Target, a flatworm (Platyhelminthes) galactosylgalactosylxylosylprotein 3-beta-glucuronosyltransferase, possibly a single domain of it: MRNNEPYWWRPKGIAQRNLGLQWIRRTLVYGRDRGVLYIADDDNTYDIQLFEEIRSTKRVSTWPVAFAGELPWEGCVTSQKNRTSITRMWTAYKPDRPFPIDMAGFAVNTDLILKHIHANFDYNRPRGMQESQFLMDLGLRHWSEMEPKANGCQQILVWHTRTADPLLATWRRLESQGVLVPPMEDTV

Starting design, a 66-residue minibinder: MTFILFIGPDYIVLVIGDNPVKVPVGTDPKEFAKAVEKALEESDEDEDADDIFEKVAKALEALKKQ

Here is the predicted structure of the unmutated complex.
């Protein structure tokens, strides 16, 4: 098992993702074959509820991911008034990303992949832009177009087991500056 | 190690190494464990097949519930 090597240094991650996209495009027929793409990692821990929920993805769904974004969790936030609409995104890692989400934090209906044959992953993208560029190439223009899962972004269904204390340093600094931690839901 | 999980109506597809592996719902657990182990042996990765089995089993079980 790879315990300490950064996965983003390995060209196989990009190649494996692109092979999956290629399989979808060669094998599935738009409008006929139903399916959802999810990019998994053997270093993550998953609750079975995640796999149950993503099957109903109409375009792109998302949920919070624990130990990501240099925080205890990063991802979508919804309000008590509307659990089906994302009101903001929560992260400390490059918060100006068009889609500030982790690779483990979204799923894609395969018809969208069939419709947008140019969408891929590319080793040469700027750091942090793999998810954002992929989703933009799939035709999304803003993170509010994503479909919240995990009970309106209120639950953690996936954990990065490799998150370490250095990833939490930003959170500790924000706390020391008095920045209020939002709940996993917005109040209205 | 990254692996792709395509979740169809009654099967999943894994990409391990260079080849996709299709696993229908109801596949004998011993048979799919052998397929995953073979794919890992053909790759140059030192991955623990038990973690992959657990995640695939969860995905297959989720297909049955819906």
């Amino acid at each position: 098992m790879r315990n300490n090597e950064p996965y983003w240094w390995r060209p196989k991650g990009i190649a494996q993702r692109n092979l999956g996209l290629q399989w979808i495009r060669r094998t599935l027929v738009y409008g006929r074959d139903r399916g959802v793409l999810y990019i998994a990692d053997d270093d993550n821990t998953y609750d079975i509820q995640l796999f149950e929920e993503i099957r109903s993805t109409k375009r792109v769904s998302t949920w919070p991911v624990a130990f990501a974004g240099e925080l205890p969790w990063e991802g979508c936030v919804t309000s008590q008034k509307n659990r089906t609409s994302i009101t903001r995104m929560w992260t400390a890692y490059k918060p100006d990303r068009p889609f500030p989400i982790d690779m483990a934090g979204f799923a894609v209906n395969t018809d969208l992949i069939l419709k947008h044959i140019h969408a891929n992953f590319d080793y040469n993208r700027p750091r942090g832009m793999q998810e954002s560029q992929f989703l933009m190439d799939l035709g999304l223009r803003h993170w509010s177009e994503m479909e919240p899962k995990a009970n309106g972004c209120q639950q953690i269904l996936v954990w990065h087991t490799r998150t370490a204390d250095p990833l939490l340093a930003t959170w500790r600094r924000l706390e020391s500056q008095g920045v209020l931690v939002p709940p996993m839901e917005d109040t209205v | 190690m990254t692996f792709i999980l395509f979740i169809g109506p009654d099967y999943i597809v894994l990409v391990i190494g260079d080849n996709p592996v299709k696993v229908p719902v109801g596949t004998d657990p011993k048979e799919f464990a052998k397929a995953v182990e073979k794919a890992l042996e053909e790759s140059d990765e030192d991955e623990d097949a038990d973690d992959i089995f657990e995640k695939v089993a969860k995905a297959l079980e989720a297909l049955k519930k819906q």

The site centered on a target strand running from V36 to D41. In the starting design, the binder's first strand lay alongside it, with binder F3, L5 and I7 forming backbone hydrogen bonds to target A40, Y38 and V36, respectively. The binder's second helix covered target Y46, I48, F51, E52 and R55, while binder V13 and P20 rested against target W23.

All structures and binding effects described here come from computation, not from experiment. Each variant was compared with the parent sequence, meaning the best design up to that point.

## Variant 1: G8P, D44T and E47R

Together, G8P, D44T and E47R were predicted to diminish binding sharply. Binder G8, in the loop after the first strand, had only grazed target R34 and G35. Binder D44 had no stable contact, and binder E47 sat near the similarly charged target D42. The variant could not be placed reliably on the target. Proline may have strained the loop, but the effects of the three swaps could not be separated.

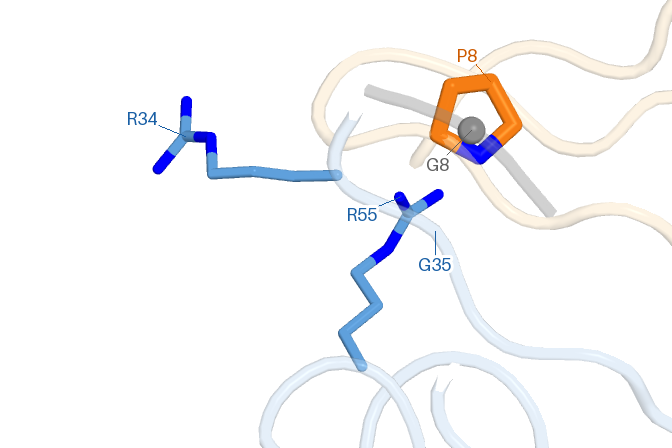
G8P is shown near target R34, G35 and R55, with the old side chain in gray, the new one in orange and target residues in blue. Each close-up shows one of several predicted models, with close polar atoms joined by dashes; the text goes by what most predictions agree on, which may be fewer bonds.

## Variant 2: F6H

F6H was computed to be unfavorable. From the binder's first strand, the phenylalanine had nestled against target W23, L28, G35 and T110. With histidine there, the complex had no dependable model. A smaller, more polar ring probably suited this largely nonpolar pocket less well.

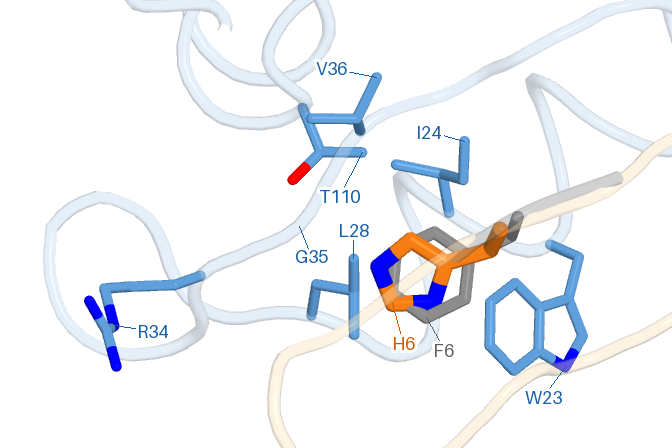
F6H is shown among target W23, L28, G35 and T110.

## Variant 3: L5I, G8Q and E47R

The combination of L5I, G8Q and E47R was computed to be strongly unfavorable. Binder L5 had paired through its backbone with target Y38, and binder G8 had skimmed target R34 and G35. Arginine at binder position 47 could in principle have attracted target D42, but no trustworthy binding arrangement emerged to show this. No single swap could be blamed.

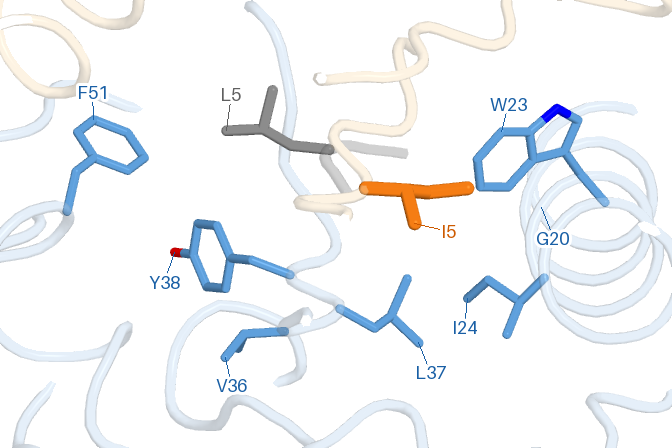
L5I is shown near target L37, Y38 and F51, with the variant overlaid on the parent's pose.

## Variant 4: L5W

Predicted binding diminished with L5W. Tryptophan could still have supplied the backbone hydrogen bond that binder L5 made to target Y38, yet the binder's position became uncertain. The bulky indole may have crowded the junction between the paired strands.

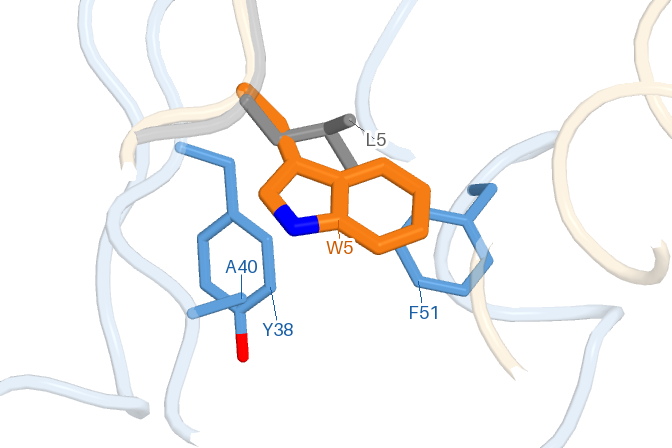
L5W is shown beside target Y38, A40 and F51.

## Variant 5: I7V

The swap I7V was predicted to diminish binding greatly. Binder I7 had paired with the backbone of target V36 and pressed its side chain against target I54. Valine is also branched and well suited to strands, but it is one carbon shorter, and the variant gave no reliable complex. This suggested that the full reach of isoleucine mattered here.

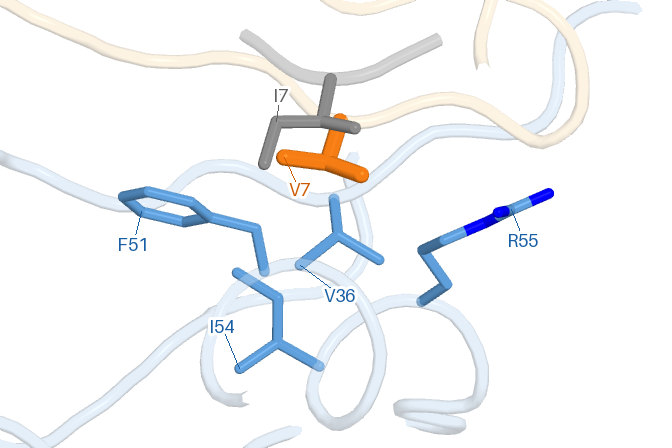
I7V is shown with target V36, F51, I54 and R55.

## Variant 6: I4V, L5A and I7N

I4V, L5A and I7N together were computed to be highly unfavorable. All three lay in the binder's first strand, where I4 had contacted target R17, G20 and I39, and L5 and I7 had paired with target Y38 and V36. The variant could not be positioned with confidence. Shortening two hydrophobic side chains and making a third polar plausibly stripped the strand of its nonpolar support.

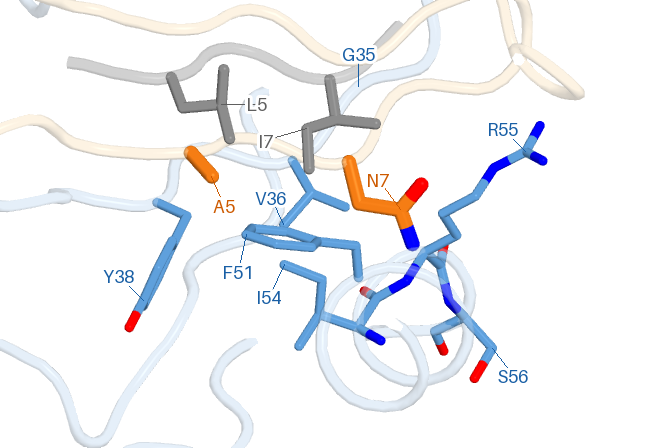
I7N and L5A are shown near target V36, Y38, F51 and I54, with the variant overlaid on the parent's pose.

## Variant 7: K55R

K55R was predicted to diminish binding. From the binder's second helix, the lysine had hydrogen-bonded to the backbone of target D42 and N44 while lying against target D42 and Y46. Arginine preserved the charge but left the binding mode unresolved. Its broad, flat guanidinium group may have fitted this loop less well than the compact amine of lysine.

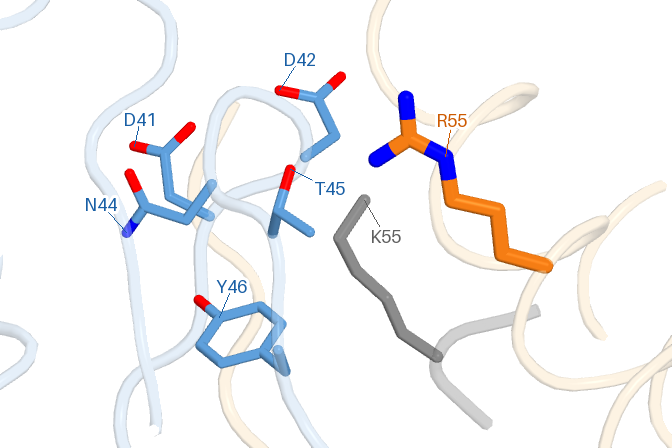
K55R is shown beside target D42, N44 and Y46, with the variant overlaid on the parent's pose.

## Variant 8: G8E

A large unfavorable effect was computed for G8E, and no credible complex was obtained. The faint contact of binder G8 with target R34 and G35 did little to explain this. Proline and glutamine had also fared badly here, though alongside other swaps. The loop may have needed a backbone conformation, or a tight clearance, that only glycine readily allowed.

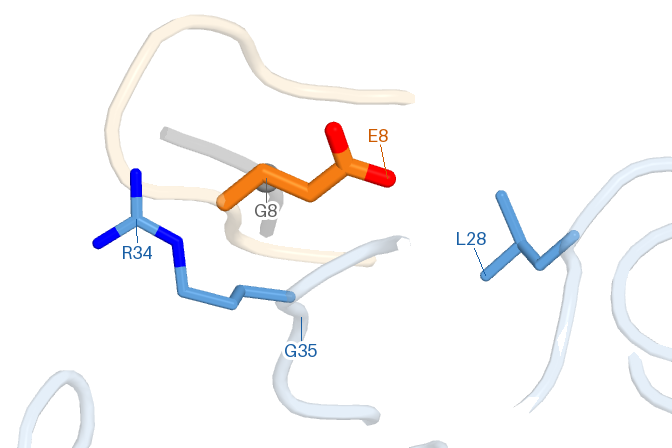
G8E is shown near target L28, R34 and G35.

## Variant 9: T2Q, P20G and D44G

Together, T2Q, P20G and D44G were predicted to boost binding greatly. In the binder's first strand, T2 had only brushed the target. The longer glutamine hydrogen-bonded to target R17 and lay against target R17, I39 and D41. Binder G20 kept just a trace of the proline's contact with target W23, and binder G44 came lightly against target K12, where the aspartate had had no regular partner.

Elsewhere, binder I4 gained contact with target L21, binder V15 met target I24, and the backbone of binder G17 hydrogen-bonded to target Q16, while binder F6 lost target W23. These shifts suggested a broader resettling, and the gain could not be assigned to one swap. This variant became the parent sequence.

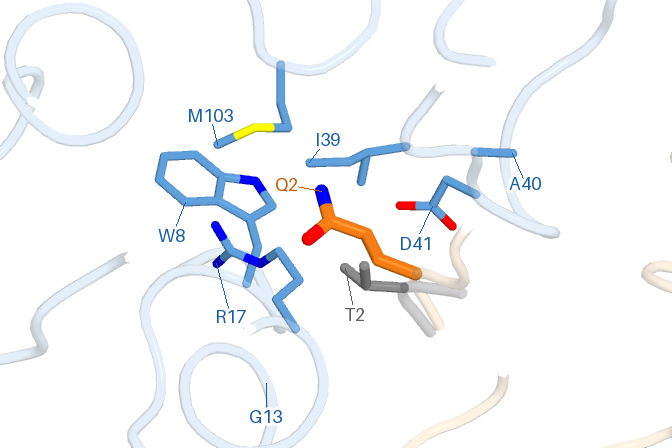
T2Q is shown with target R17, I39, A40 and D41.

## Variant 10: A62G

A62G left predicted binding about the same. The alanine, in the binder's second helix, had touched target I48, F51 and E52, whereas glycine kept no lasting contact. Binder I7 shifted from target I54 to F51, binder L60 also met F51, and the backbone of binder G8 hydrogen-bonded to target R55. These gains may have offset the losses, which included contacts from binder M1 and Q2. The swap was not kept.

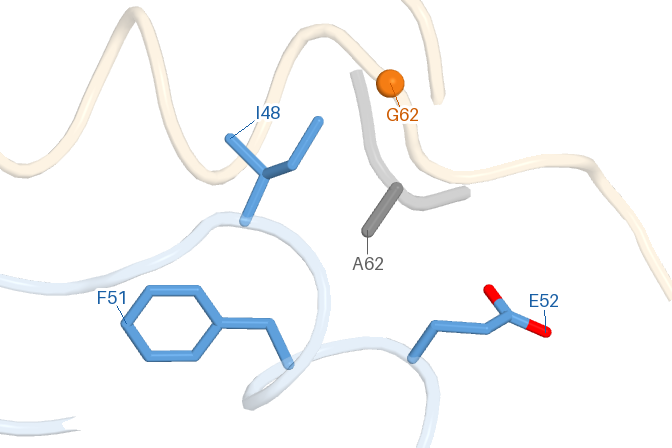
A62G is shown facing target I48, F51 and E52.

## Variant 11: Q2F

The computed effect of Q2F was unfavorable. Phenylalanine still lay against target R17, I39 and D41, and it added contact with target G13 and a backbone hydrogen bond to target Q16. However, the glutamine's hydrogen bond to R17 disappeared, as did the bond from binder G17 to Q16. A polar amide appeared to suit these partly charged surroundings better than an aromatic ring.

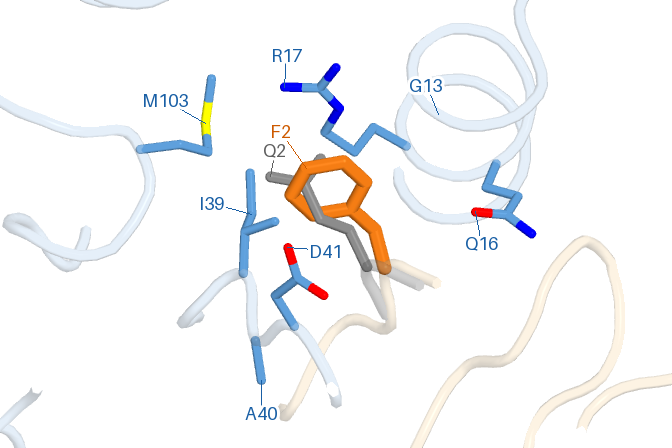
Q2F is shown among target G13, Q16, R17, I39 and D41.

## Variant 12: M1F

M1F was computed to be essentially neutral. The binder's first residue hydrogen-bonded to target D41 and D42 through its backbone, and phenylalanine preserved those bonds, which probably explained the tolerance. The ring added contact with D42, while binder V15 lost target I24 and binder D51 lost target D42. The parent sequence retained methionine.

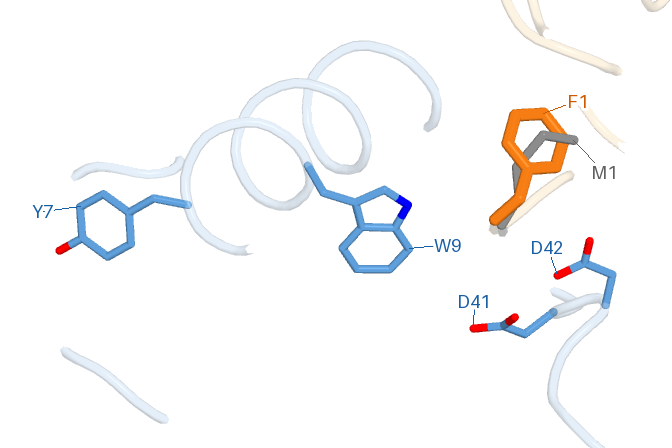
M1F is shown near target Y7, W9, D41 and D42.

## Variant 13: N19D

N19D was predicted to diminish binding severely. Both asparagine and aspartate, in the binder's third strand, only skimmed target W23, so the local contacts did not explain the result. Binder I4 exchanged target L21 for I39, binder V15 lost target I24, and binder G17 lost a backbone hydrogen bond with target G20, although binder D18 gained one to target R26. A second negative charge beside binder D18 may have unsettled this part of the sheet.

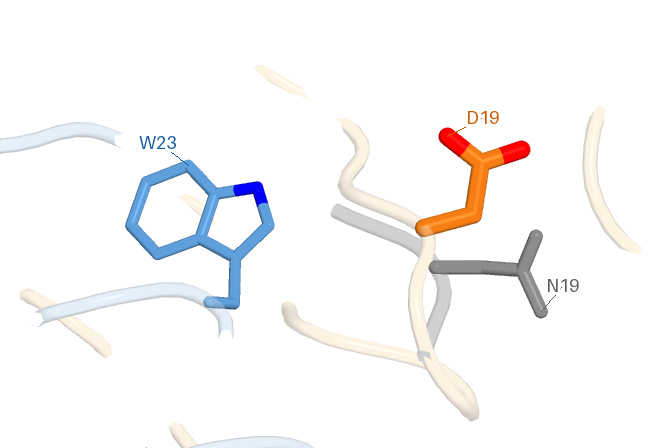
N19D is shown next to target W23.

## Variant 14: K65R

K65R was computed to be favorable. Near the end of the binder's second helix, lysine had formed a salt bridge with target E52. Arginine kept that bridge and also lay against target I48, so its larger side chain seemed to add useful contact without sacrificing the charge pair. The swap was carried into the parent sequence.

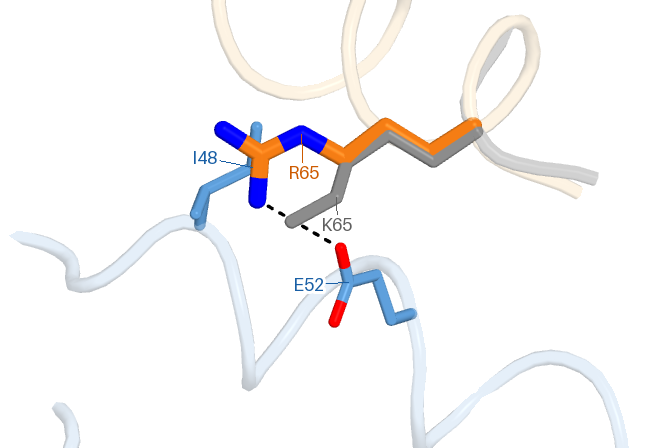
K65R is shown with target I48 and E52.

## Variant 15: L5K, E47K and I52V

Predicted binding diminished steeply with L5K, E47K and I52V. Binder L5 had paired with target Y38 and touched target A40, binder I52 had rested against target D42, and binder E47 had sat close to that same aspartate. No reliable model of the complex resulted. Placing a charge in the hydrophobic strand was a plausible cause, but the three swaps were not tested separately.

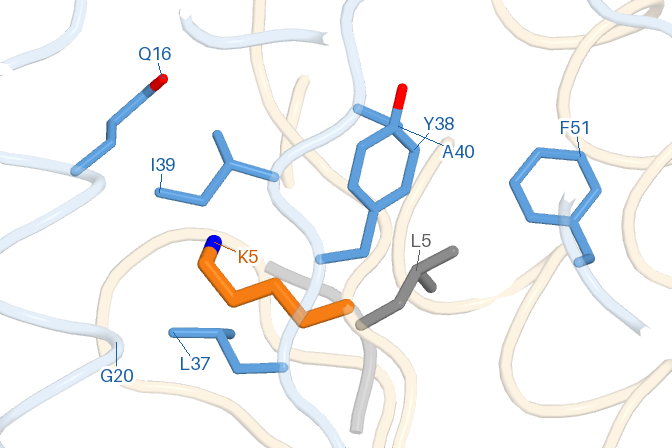
L5K is shown near target Y38, A40 and F51.

## Variant 16: K58L

The swap K58L was predicted to boost binding. The lysine, in the binder's second helix, had hydrogen-bonded to the backbone of target Y46 and touched target F51. Leucine gave up the hydrogen bond but settled against target Y46, I48 and F51. Covering this aromatic and aliphatic patch was apparently worth more than the polar contact, and the swap was kept.

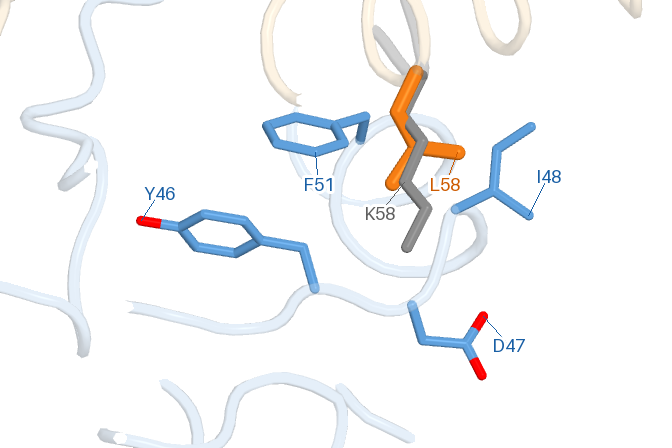
K58L is shown against target Y46, I48 and F51.

## The resulting design

Variant 16 was the best design overall: MQFILFIGPDYIVLVIGDNGVKVPVGTDPKEFAKAVEKALEESGEDEDADDIFEKVALALEALKRQ

It carried T2Q, P20G, D44G, K58L and K65R. Its interface was modelled with confidence, and its predicted binding was far better than that of the starting design.

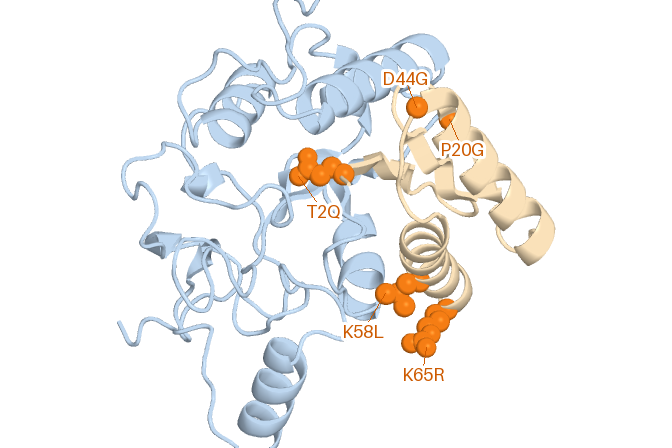
The whole final complex is shown with the target in pale blue, the binder in pale orange and the side chains that differ from the start as orange spheres.

## What the predictions favored

The predictions favored a hydrophobic binder strand paired with target V36, Y38 and A40. Along it, the preferred residues were leucine at position 5, phenylalanine at 6 against target L28 and T110, and isoleucine at 7 against target I54, followed by glycine at 8. At binder position 2, glutamine was preferred to phenylalanine, probably because it could hydrogen-bond to target R17.

On the binder's second helix, the predictions favored lysine at 55 for the target's D42 loop, leucine at 58 for the patch formed by target Y46, I48 and F51, and arginine at 65 to pair with target E52 while touching I48. Binder positions 1 and 62 each tolerated the one swap tried.

The changes to avoid in the binder were tryptophan at 5, histidine at 6, valine at 7, a side chain at 8, aspartate at 19 and arginine at 55. Positive charge at binder position 47 appeared only in unfavorable combinations, so its own effect remained unknown.